Scientist: The target is an isochorismatase-like domain-containing protein from Dyella: MIATRSSARNRRALLLVDVFSHFRFEDGRELADALVRTAPAIAALVSRCRKRHEPVIYCNDNFQRWHDSWRGVLAHTVREGLPAASHLLEVLYPTSDDVVLLKSRHSAFYHTQLVPLLEHLGVKELCIAGAATDACVLCTAIDAHVRGYRVTIARDAVAAASHERHVRALAQMSDSLGLCVEPGEAWLAAEPA

The starting design is a 63-residue minibinder: MAEIPNISEDRVNRLLAQLDSDPPASRAAIRELAVEFLEFDGDDDDYIRYVRRLLRALRELQQ

This is the structural model for those sequences.
């Protein structure tokens, strides 16, 4: 048994998926606009989790930059991205107490260190925020569900390239997977199990 | 002990003090310095603050 049993008094974490991007892809401008509008809700979740000492974990696409640290990936998004890239970074910048993981596929669980990290932290519940609701958020939510985590989607803190894609993905997560889909403030008000 | 000047903070302060009526050049200079600090192999919350100050200024110039 190698997973340390740190005292697991706080059993939930906030997971931010793909909040940093250059947005240089099809529908990237639309996603950028939606994520910028959503950023205040994400920032509120982050601020409240930090004050409560609940882990904040960023899981971000590496954009095929296999030789970069996460700071190098973020620098790449600022250097090459739409103006939204620098704005999102300014508002959502990780602090030294946060964890940043890089991913290369849609799901934050797929061949990343997320599972070992969550086991080390004793986390059994995840609140998922970020982008895109109908892509990396959805895939990550499915993986978390299949792995037995209790999953909440902060519906006001996830964004997709269109309203229709956003609503459809949320409905699938709530109706088909039975996940909790609610505003971030409701999740913040709930007590950890 | 006498204060040792903070070279990084001085660079940020000088750049931001020079922002005026030339937005394209100012945006490029801010972006370049922010990228430099992002790639800096420092584990210091000071560099997080410098990057955020620069990116806030960049956003204000783009509006």
């Amino acid at each position: 048994m190698i997973a340390t049993r740190s005292s697991a008094r706080n059993r939930r974490a906030l997971l931010l998926v793909d909040v940093f991007s250059h947005f240089r892809f099809e529908d990237g401008r639309e996603l950028a606009d939606a994520l910028v509008r959503t950023a205040p809700a994400i920032a509120a979740l982050v601020s409240r989790c930090r004050k409560r000492h609940e882990p904040v974990i960023y899981c971000n696409d590496n954009f095929q930059r296999w030789h970069d640290s996460w700071r190098g990936v973020l620098a790449h998004t600022v250097r090459e991205g739409l103006p939204a890239a620098s704005h999102l970074l300014e508002v959502l910048y990780p602090t030294s107490d946060d964890v940043v993981l890089l991913k290369s596929r849609h799901s934050a669980f797929y061949h990343t260190q997320l599972v070992p990290l969550l086991e080390h932290l004793g986390v059994k519940e995840l609140c998922i925020a970020g982008a895109a609701t109908d892509a990396c958020v959805l895939c990550t939510a499915i993986d978390a569900h299949v792995r037995g985590y209790r999953v909440t989607i902060a519906r006001d803190a996830v964004a997709a390239a269109s309203h229709e894609r956003h609503v459809r993905a949320l409905a699938q997560m709530s109706d088909s997977l039975g996940l909790c889909v609610e505003p971030g403030e409701a999740w913040l008000a709930a007590e950890p199990a | 002990m006498a204060e040792i000047p903070n070279i990084s903070e001085d660079r940020v302060n000088r750049l931001l003090a020079q922002l005026d009526s030339d937005p394209p050049a100012s945006r490029a200079a801010i972006r370049e310095l922010a990228v430099e600090f992002l790639e800096f192999d420092g584990d210091d919350d000071d560099y997080i603050r410098y990057v955020r100050r620069l990116l806030r200024a960049l956003r204000e110039l783009q509006q």

Where do they meet?

Colleague: The binder's second helix lies against target Leu74, Ala75, Val78 and Arg79, while its end and the following loop offer backbone hydrogen bonds to target Arg71. The third helix covers target His87, Leu89, Glu90 and the loop from Tyr93 to Ser96. All structures and binding effects here are computed predictions, not laboratory measurements.

Scientist: What do L38I, G42L and I48R do to the binder?

Colleague: Predicted affinity is about unchanged, so the parent sequence stays. Ile38 keeps most of leucine's packing but loses target Leu89, and binder positions 38, 40 and 42 lose their backbone bonds to target Arg71. Arg48 adds hydrogen bonds to the backbone of target Pro94 and Thr95, perhaps compensating, though it sits near the likewise positive Arg71.

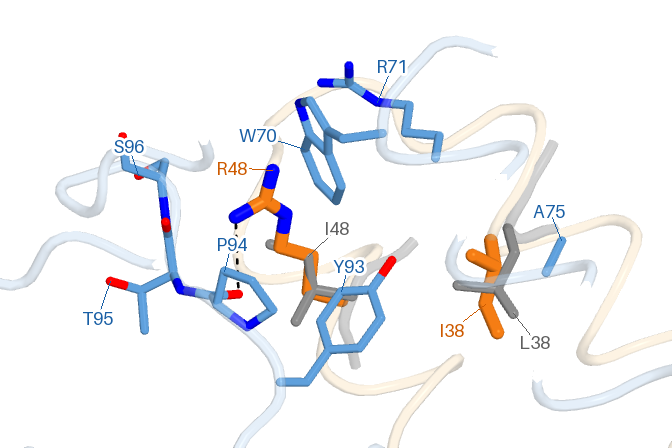
L38I and I48R near target Arg71 and Tyr93, with old side chains gray, new ones orange and target residues blue. The close-ups each come from a single predicted structure, whose polar contacts are dashed; the text follows the consensus of the predictions, so the two can differ.

Scientist: And R31V, L38E and V51F?

Colleague: Predicted affinity falls sharply, with no reliable placement of the binder. Its Leu38 normally nestles among target Leu74, Ala75, Leu89 and Tyr93, where burying a charge is probably costly. Phenylalanine at 51 might also crowd that tyrosine.

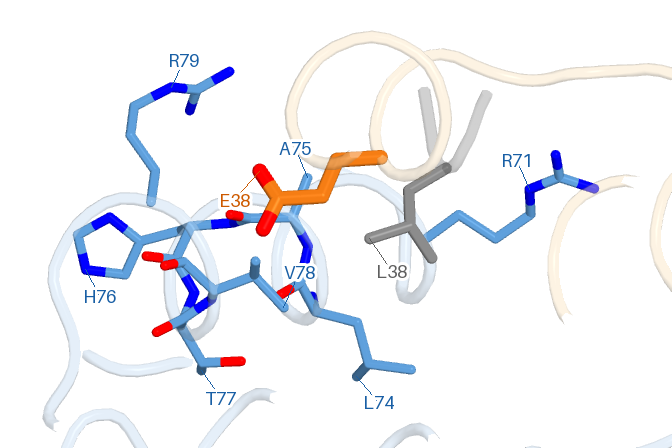
L38E overlaid on the parent's pose, near target Leu74 and Ala75.

Scientist: What about R52I, R56Y and L58A?

Colleague: This mutant is expected to be a much weaker binder, and its position is uncertain. In the parent, Arg52 bonds to the backbone of target Glu90 and Arg56 pairs with its charge. Losing both plausibly matters more than shortening binder Leu58, which only grazes the target.

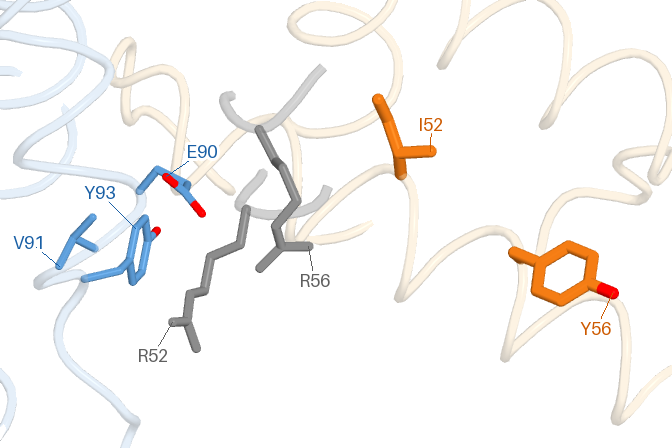
R52I and R56Y overlaid on the parent's pose, near target Glu90 and Tyr93.

Scientist: V35P, F37M and V51T?

Colleague: They are expected to hurt badly, and no convincing complex emerges. Binder Val35 rests on target Val78 and Arg79, and proline there may distort the second helix. Threonine also puts a polar group where Val51 meets target Tyr93.

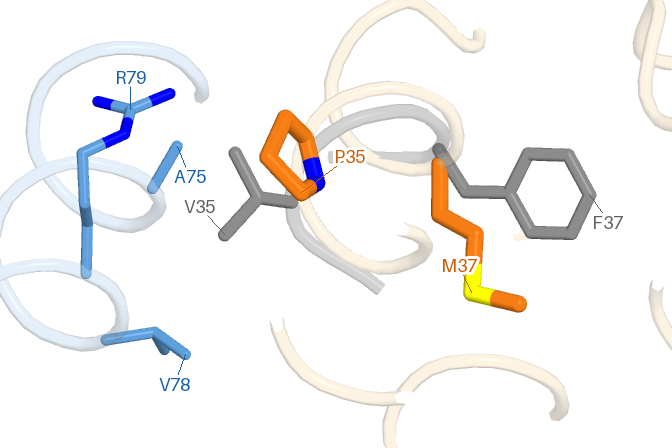
V35P and F37M overlaid on the parent's pose, near target Val78 and Arg79.

Scientist: How do E39F, L55F and R59N fare?

Colleague: Predicted affinity is far lower, without a dependable pose. The parent's salt bridges from Glu39 to target Arg79 and from Arg59 to target Glu90 become impossible. Phenylalanine may also be too bulky for Leu55's place against target Leu89.

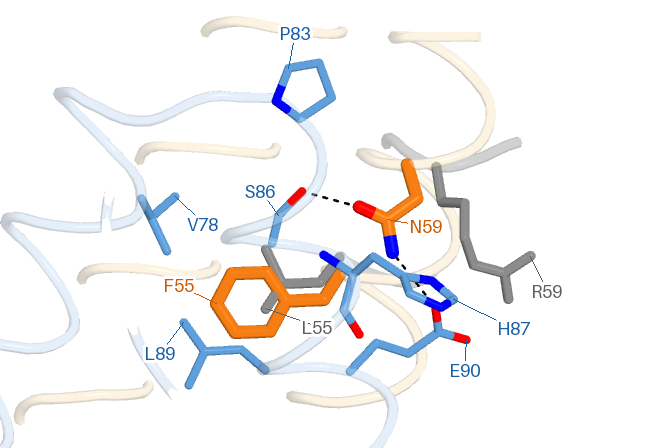
L55F and R59N near target His87, Leu89 and Glu90.

Scientist: Suppose we take V35W, I48L and R52N.

Colleague: Predicted affinity falls steeply, leaving the new contacts unclear. Tryptophan may overfill the space beside target Val78, and asparagine probably lacks arginine's reach to the backbone of target Glu90.

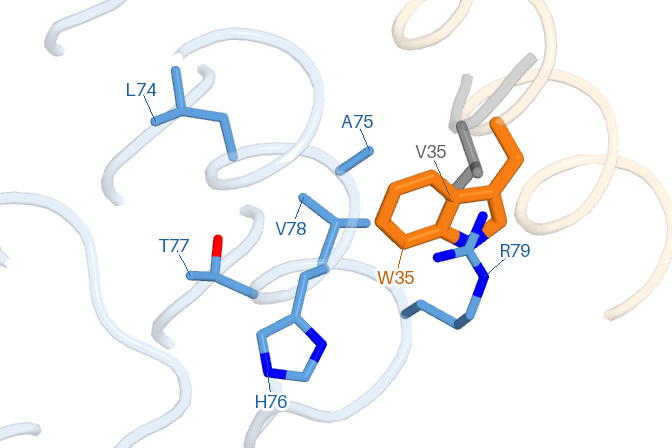
V35W overlaid on the parent's pose, near target Val78 and Arg79.

Scientist: What happens with F40S, I48R and Y50F?

Colleague: Predicted affinity holds roughly level, and these are not kept. Ser40 preserves the bond to target Arg71, which uses the binder's backbone and needs no aromatic ring. Arg48 bonds to the backbone of target Pro94 and Thr95, while binder position 50 makes no lasting contact either way. Binder Asp43 gains a salt bridge to Arg71. The contacts don't explain why these additions bring no benefit.

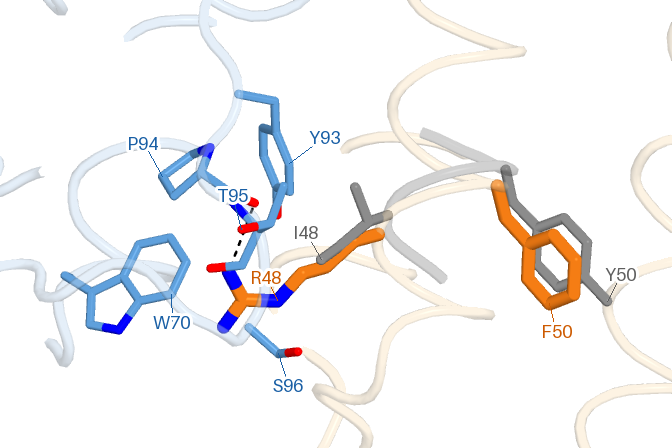
I48R and Y50F with target Trp70 and Tyr93 through Ser96.

Scientist: And R31I, I48V and L55E?

Colleague: A much weaker binder is expected, with no settled orientation. Glutamate replaces a leucine lying against target Leu89 and Glu90, so it likely sacrifices hydrophobic packing and brings two negative charges together.

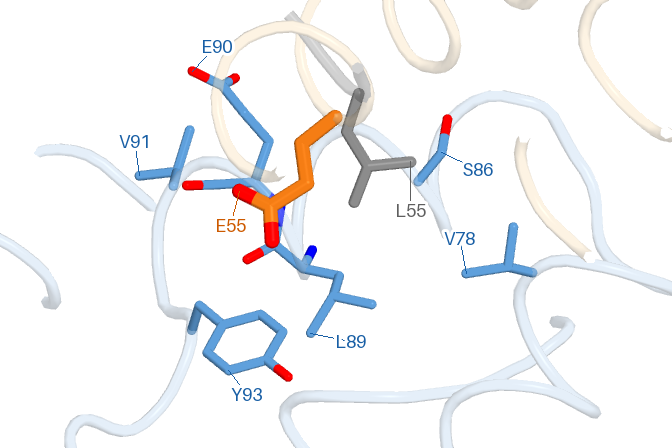
L55E overlaid on the parent's pose, near target Leu89 and Glu90.

Scientist: How about V35L, L38N and R52H?

Colleague: Predicted affinity is much lower, and the docking is unreliable. Polar asparagine seems ill suited to the hydrophobic patch under binder Leu38, and histidine probably cannot reproduce Arg52's bond to target Glu90.

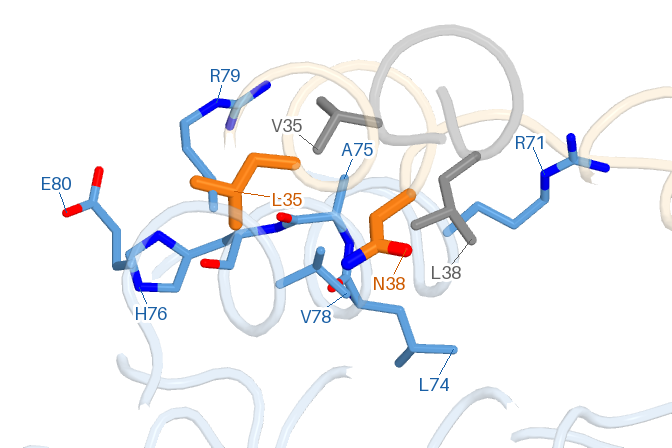
L38N and V35L overlaid on the parent's pose, near target Leu74, Ala75 and Val78.

Scientist: L38Y, D43E and R52K?

Colleague: Together they are expected to hurt greatly, and no trustworthy arrangement appears. Binder Asp43 has no stable contact in the parent, so suspicion falls on the others. Tyrosine may be too large for Leu38's niche, and lysine keeps arginine's charge but not its hydrogen-bonding geometry.

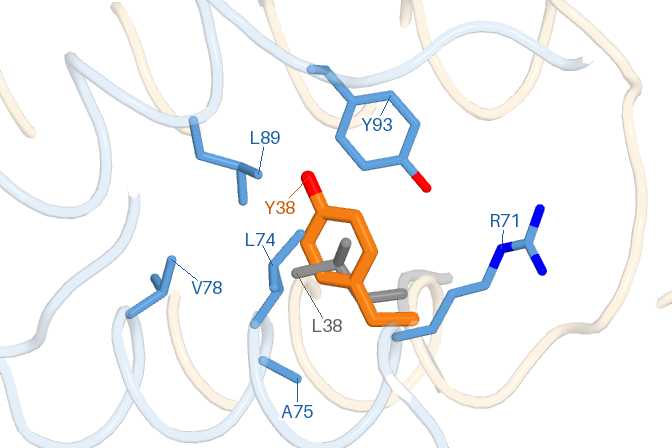
L38Y near target Leu74, Leu89 and Tyr93.

Scientist: What of D45T, L55K and R59I?

Colleague: Predicted affinity falls a long way, with the binding mode unresolved. Lysine puts a charge beside target Leu89, and isoleucine cannot make Arg59's polar bonds to target His87 and Glu90. Binder Asp45's hydrogen bond to target Ser96 may go too.

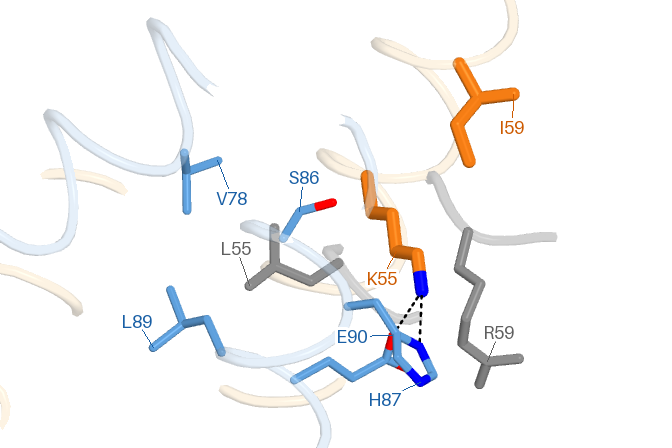
L55K and R59I near target His87, Leu89 and Glu90.

Scientist: And V35I, F40S and G42L?

Colleague: Predicted affinity rises, and this mutant becomes the parent sequence. Ile35 covers target Val78 and Arg79 as valine does, with slightly more bulk. Ser40 and Leu42 retain the backbone bonds to target Arg71, and Ser40 adds another hydrogen bond to it. That arginine also gains a salt bridge from binder Asp44 and packing from binder Tyr47. Better enclosure of Arg71 may explain the gain, but no substitution is isolated, and both F40S and G42L also occur in neutral mutants.

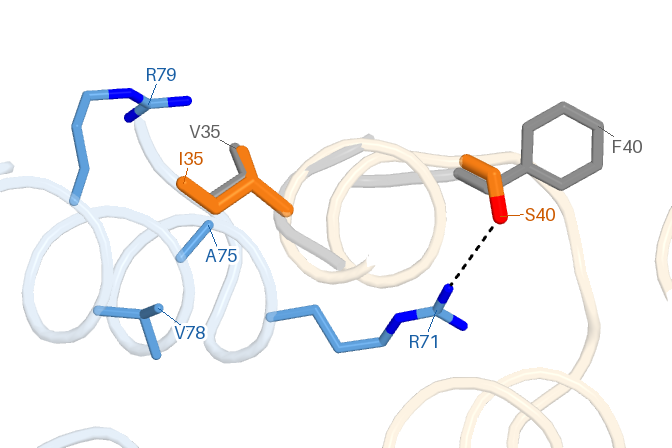
V35I and F40S near target Arg71, Val78 and Arg79.

Scientist: What do I48R, R52V and Q62R do to this parent?

Colleague: Predicted affinity is far lower. Val52 still touches target Tyr93 but loses arginine's hydrogen bonds to it and to the backbone of target Glu90, the likeliest cause. Arg48 keeps the Tyr93 contact and adds target Thr95, while position 62 loses only a glancing touch on target Pro83.

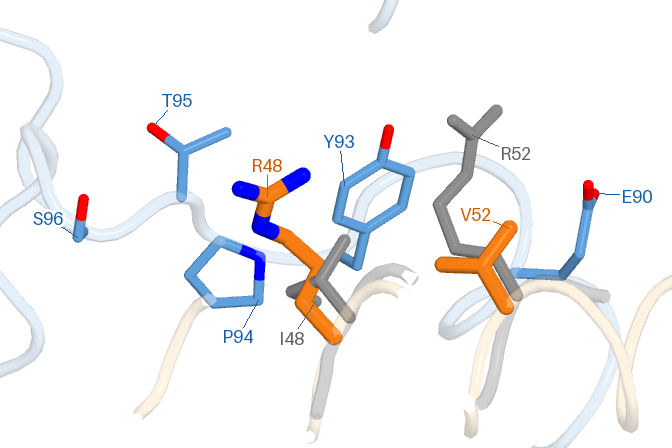
I48R and R52V near target Glu90, Tyr93 and Thr95.

Scientist: R31N, I35V and E39F?

Colleague: This is expected to be a far weaker binder, and it cannot be placed with confidence. Valine at 35 is tolerated in the starting design, so the likelier culprits are losing Glu39's salt bridge to target Arg79 or Arg31's packing against target Val78.

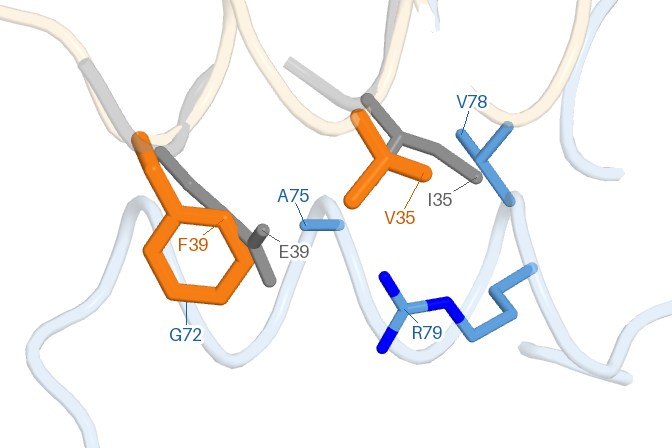
I35V and E39F near target Ala75, Val78 and Arg79.

Scientist: How about L16I, Y47A and I48R?

Colleague: Predicted affinity is higher, and all three are carried forward. Ala47 gives up tyrosine's packing against target Trp70 and Arg71 and its bond to the backbone of target Pro94. Arg48 keeps isoleucine's contact with target Tyr93, bonds to its backbone and touches target Thr95, despite approaching the positive target Arg50. Binder Val51 regains its contact with Tyr93, while position 16 stays off the interface. The smaller residue at 47 may let Arg48 settle better, though that is an inference.

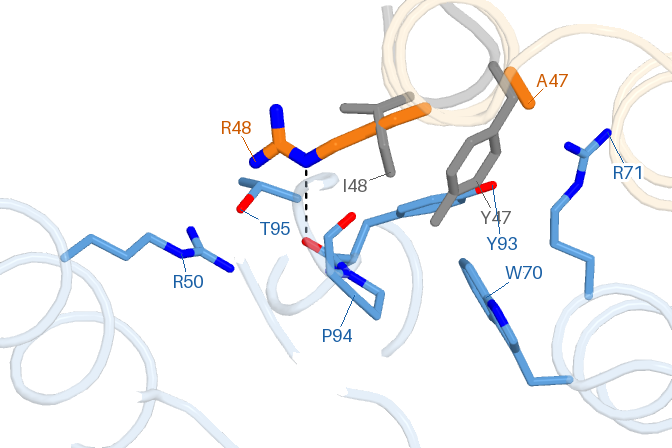
I48R and Y47A near target Arg50, Trp70 and Tyr93.

Scientist: Which design is best overall?

Colleague: The one carrying L16I, V35I, F40S, G42L, Y47A and I48R. Its modelled interface is confident, and its predicted affinity is far higher than at the start: MAEIPNISEDRVNRLIAQLDSDPPASRAAIRELAIEFLESDLDDDDARRYVRRLLRALRELQQ

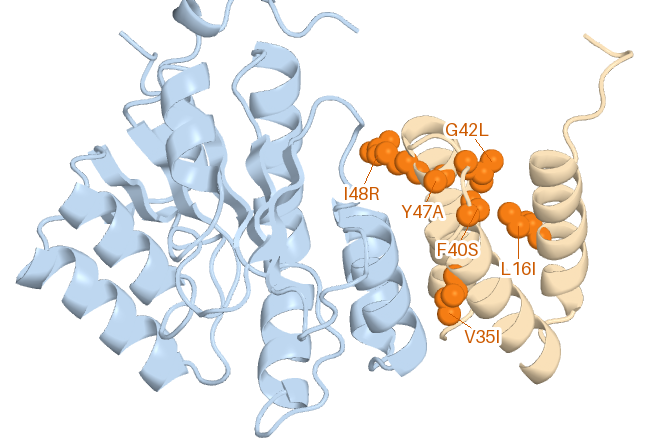
The final complex, with the target pale blue, the binder pale orange and the substituted side chains as orange spheres.

Scientist: So what does this target want from a binder?

Colleague: The predictions favor a center of moderately sized aliphatic side chains: binder Ile35, Leu38, Val51 and Leu55 against target Leu74, Val78, Leu89 and Tyr93. Around it they favor binder arginines at 52, 56 and 59 for target Glu90, and glutamate at 39 for target Arg79. Target Arg71 suits the binder's backbone at 37, 38, 40 and 42, supported by Ser40 and Asp44. Arginine at 48 can bond to the target's loop, but is expected to help only in some combinations.

They argue against charged, polar or aromatic residues at 38 and 55, proline or tryptophan at 35, and replacing Glu39, Arg52 or Arg59. Because the substitutions come in groups, these preferences are inferred rather than established individually.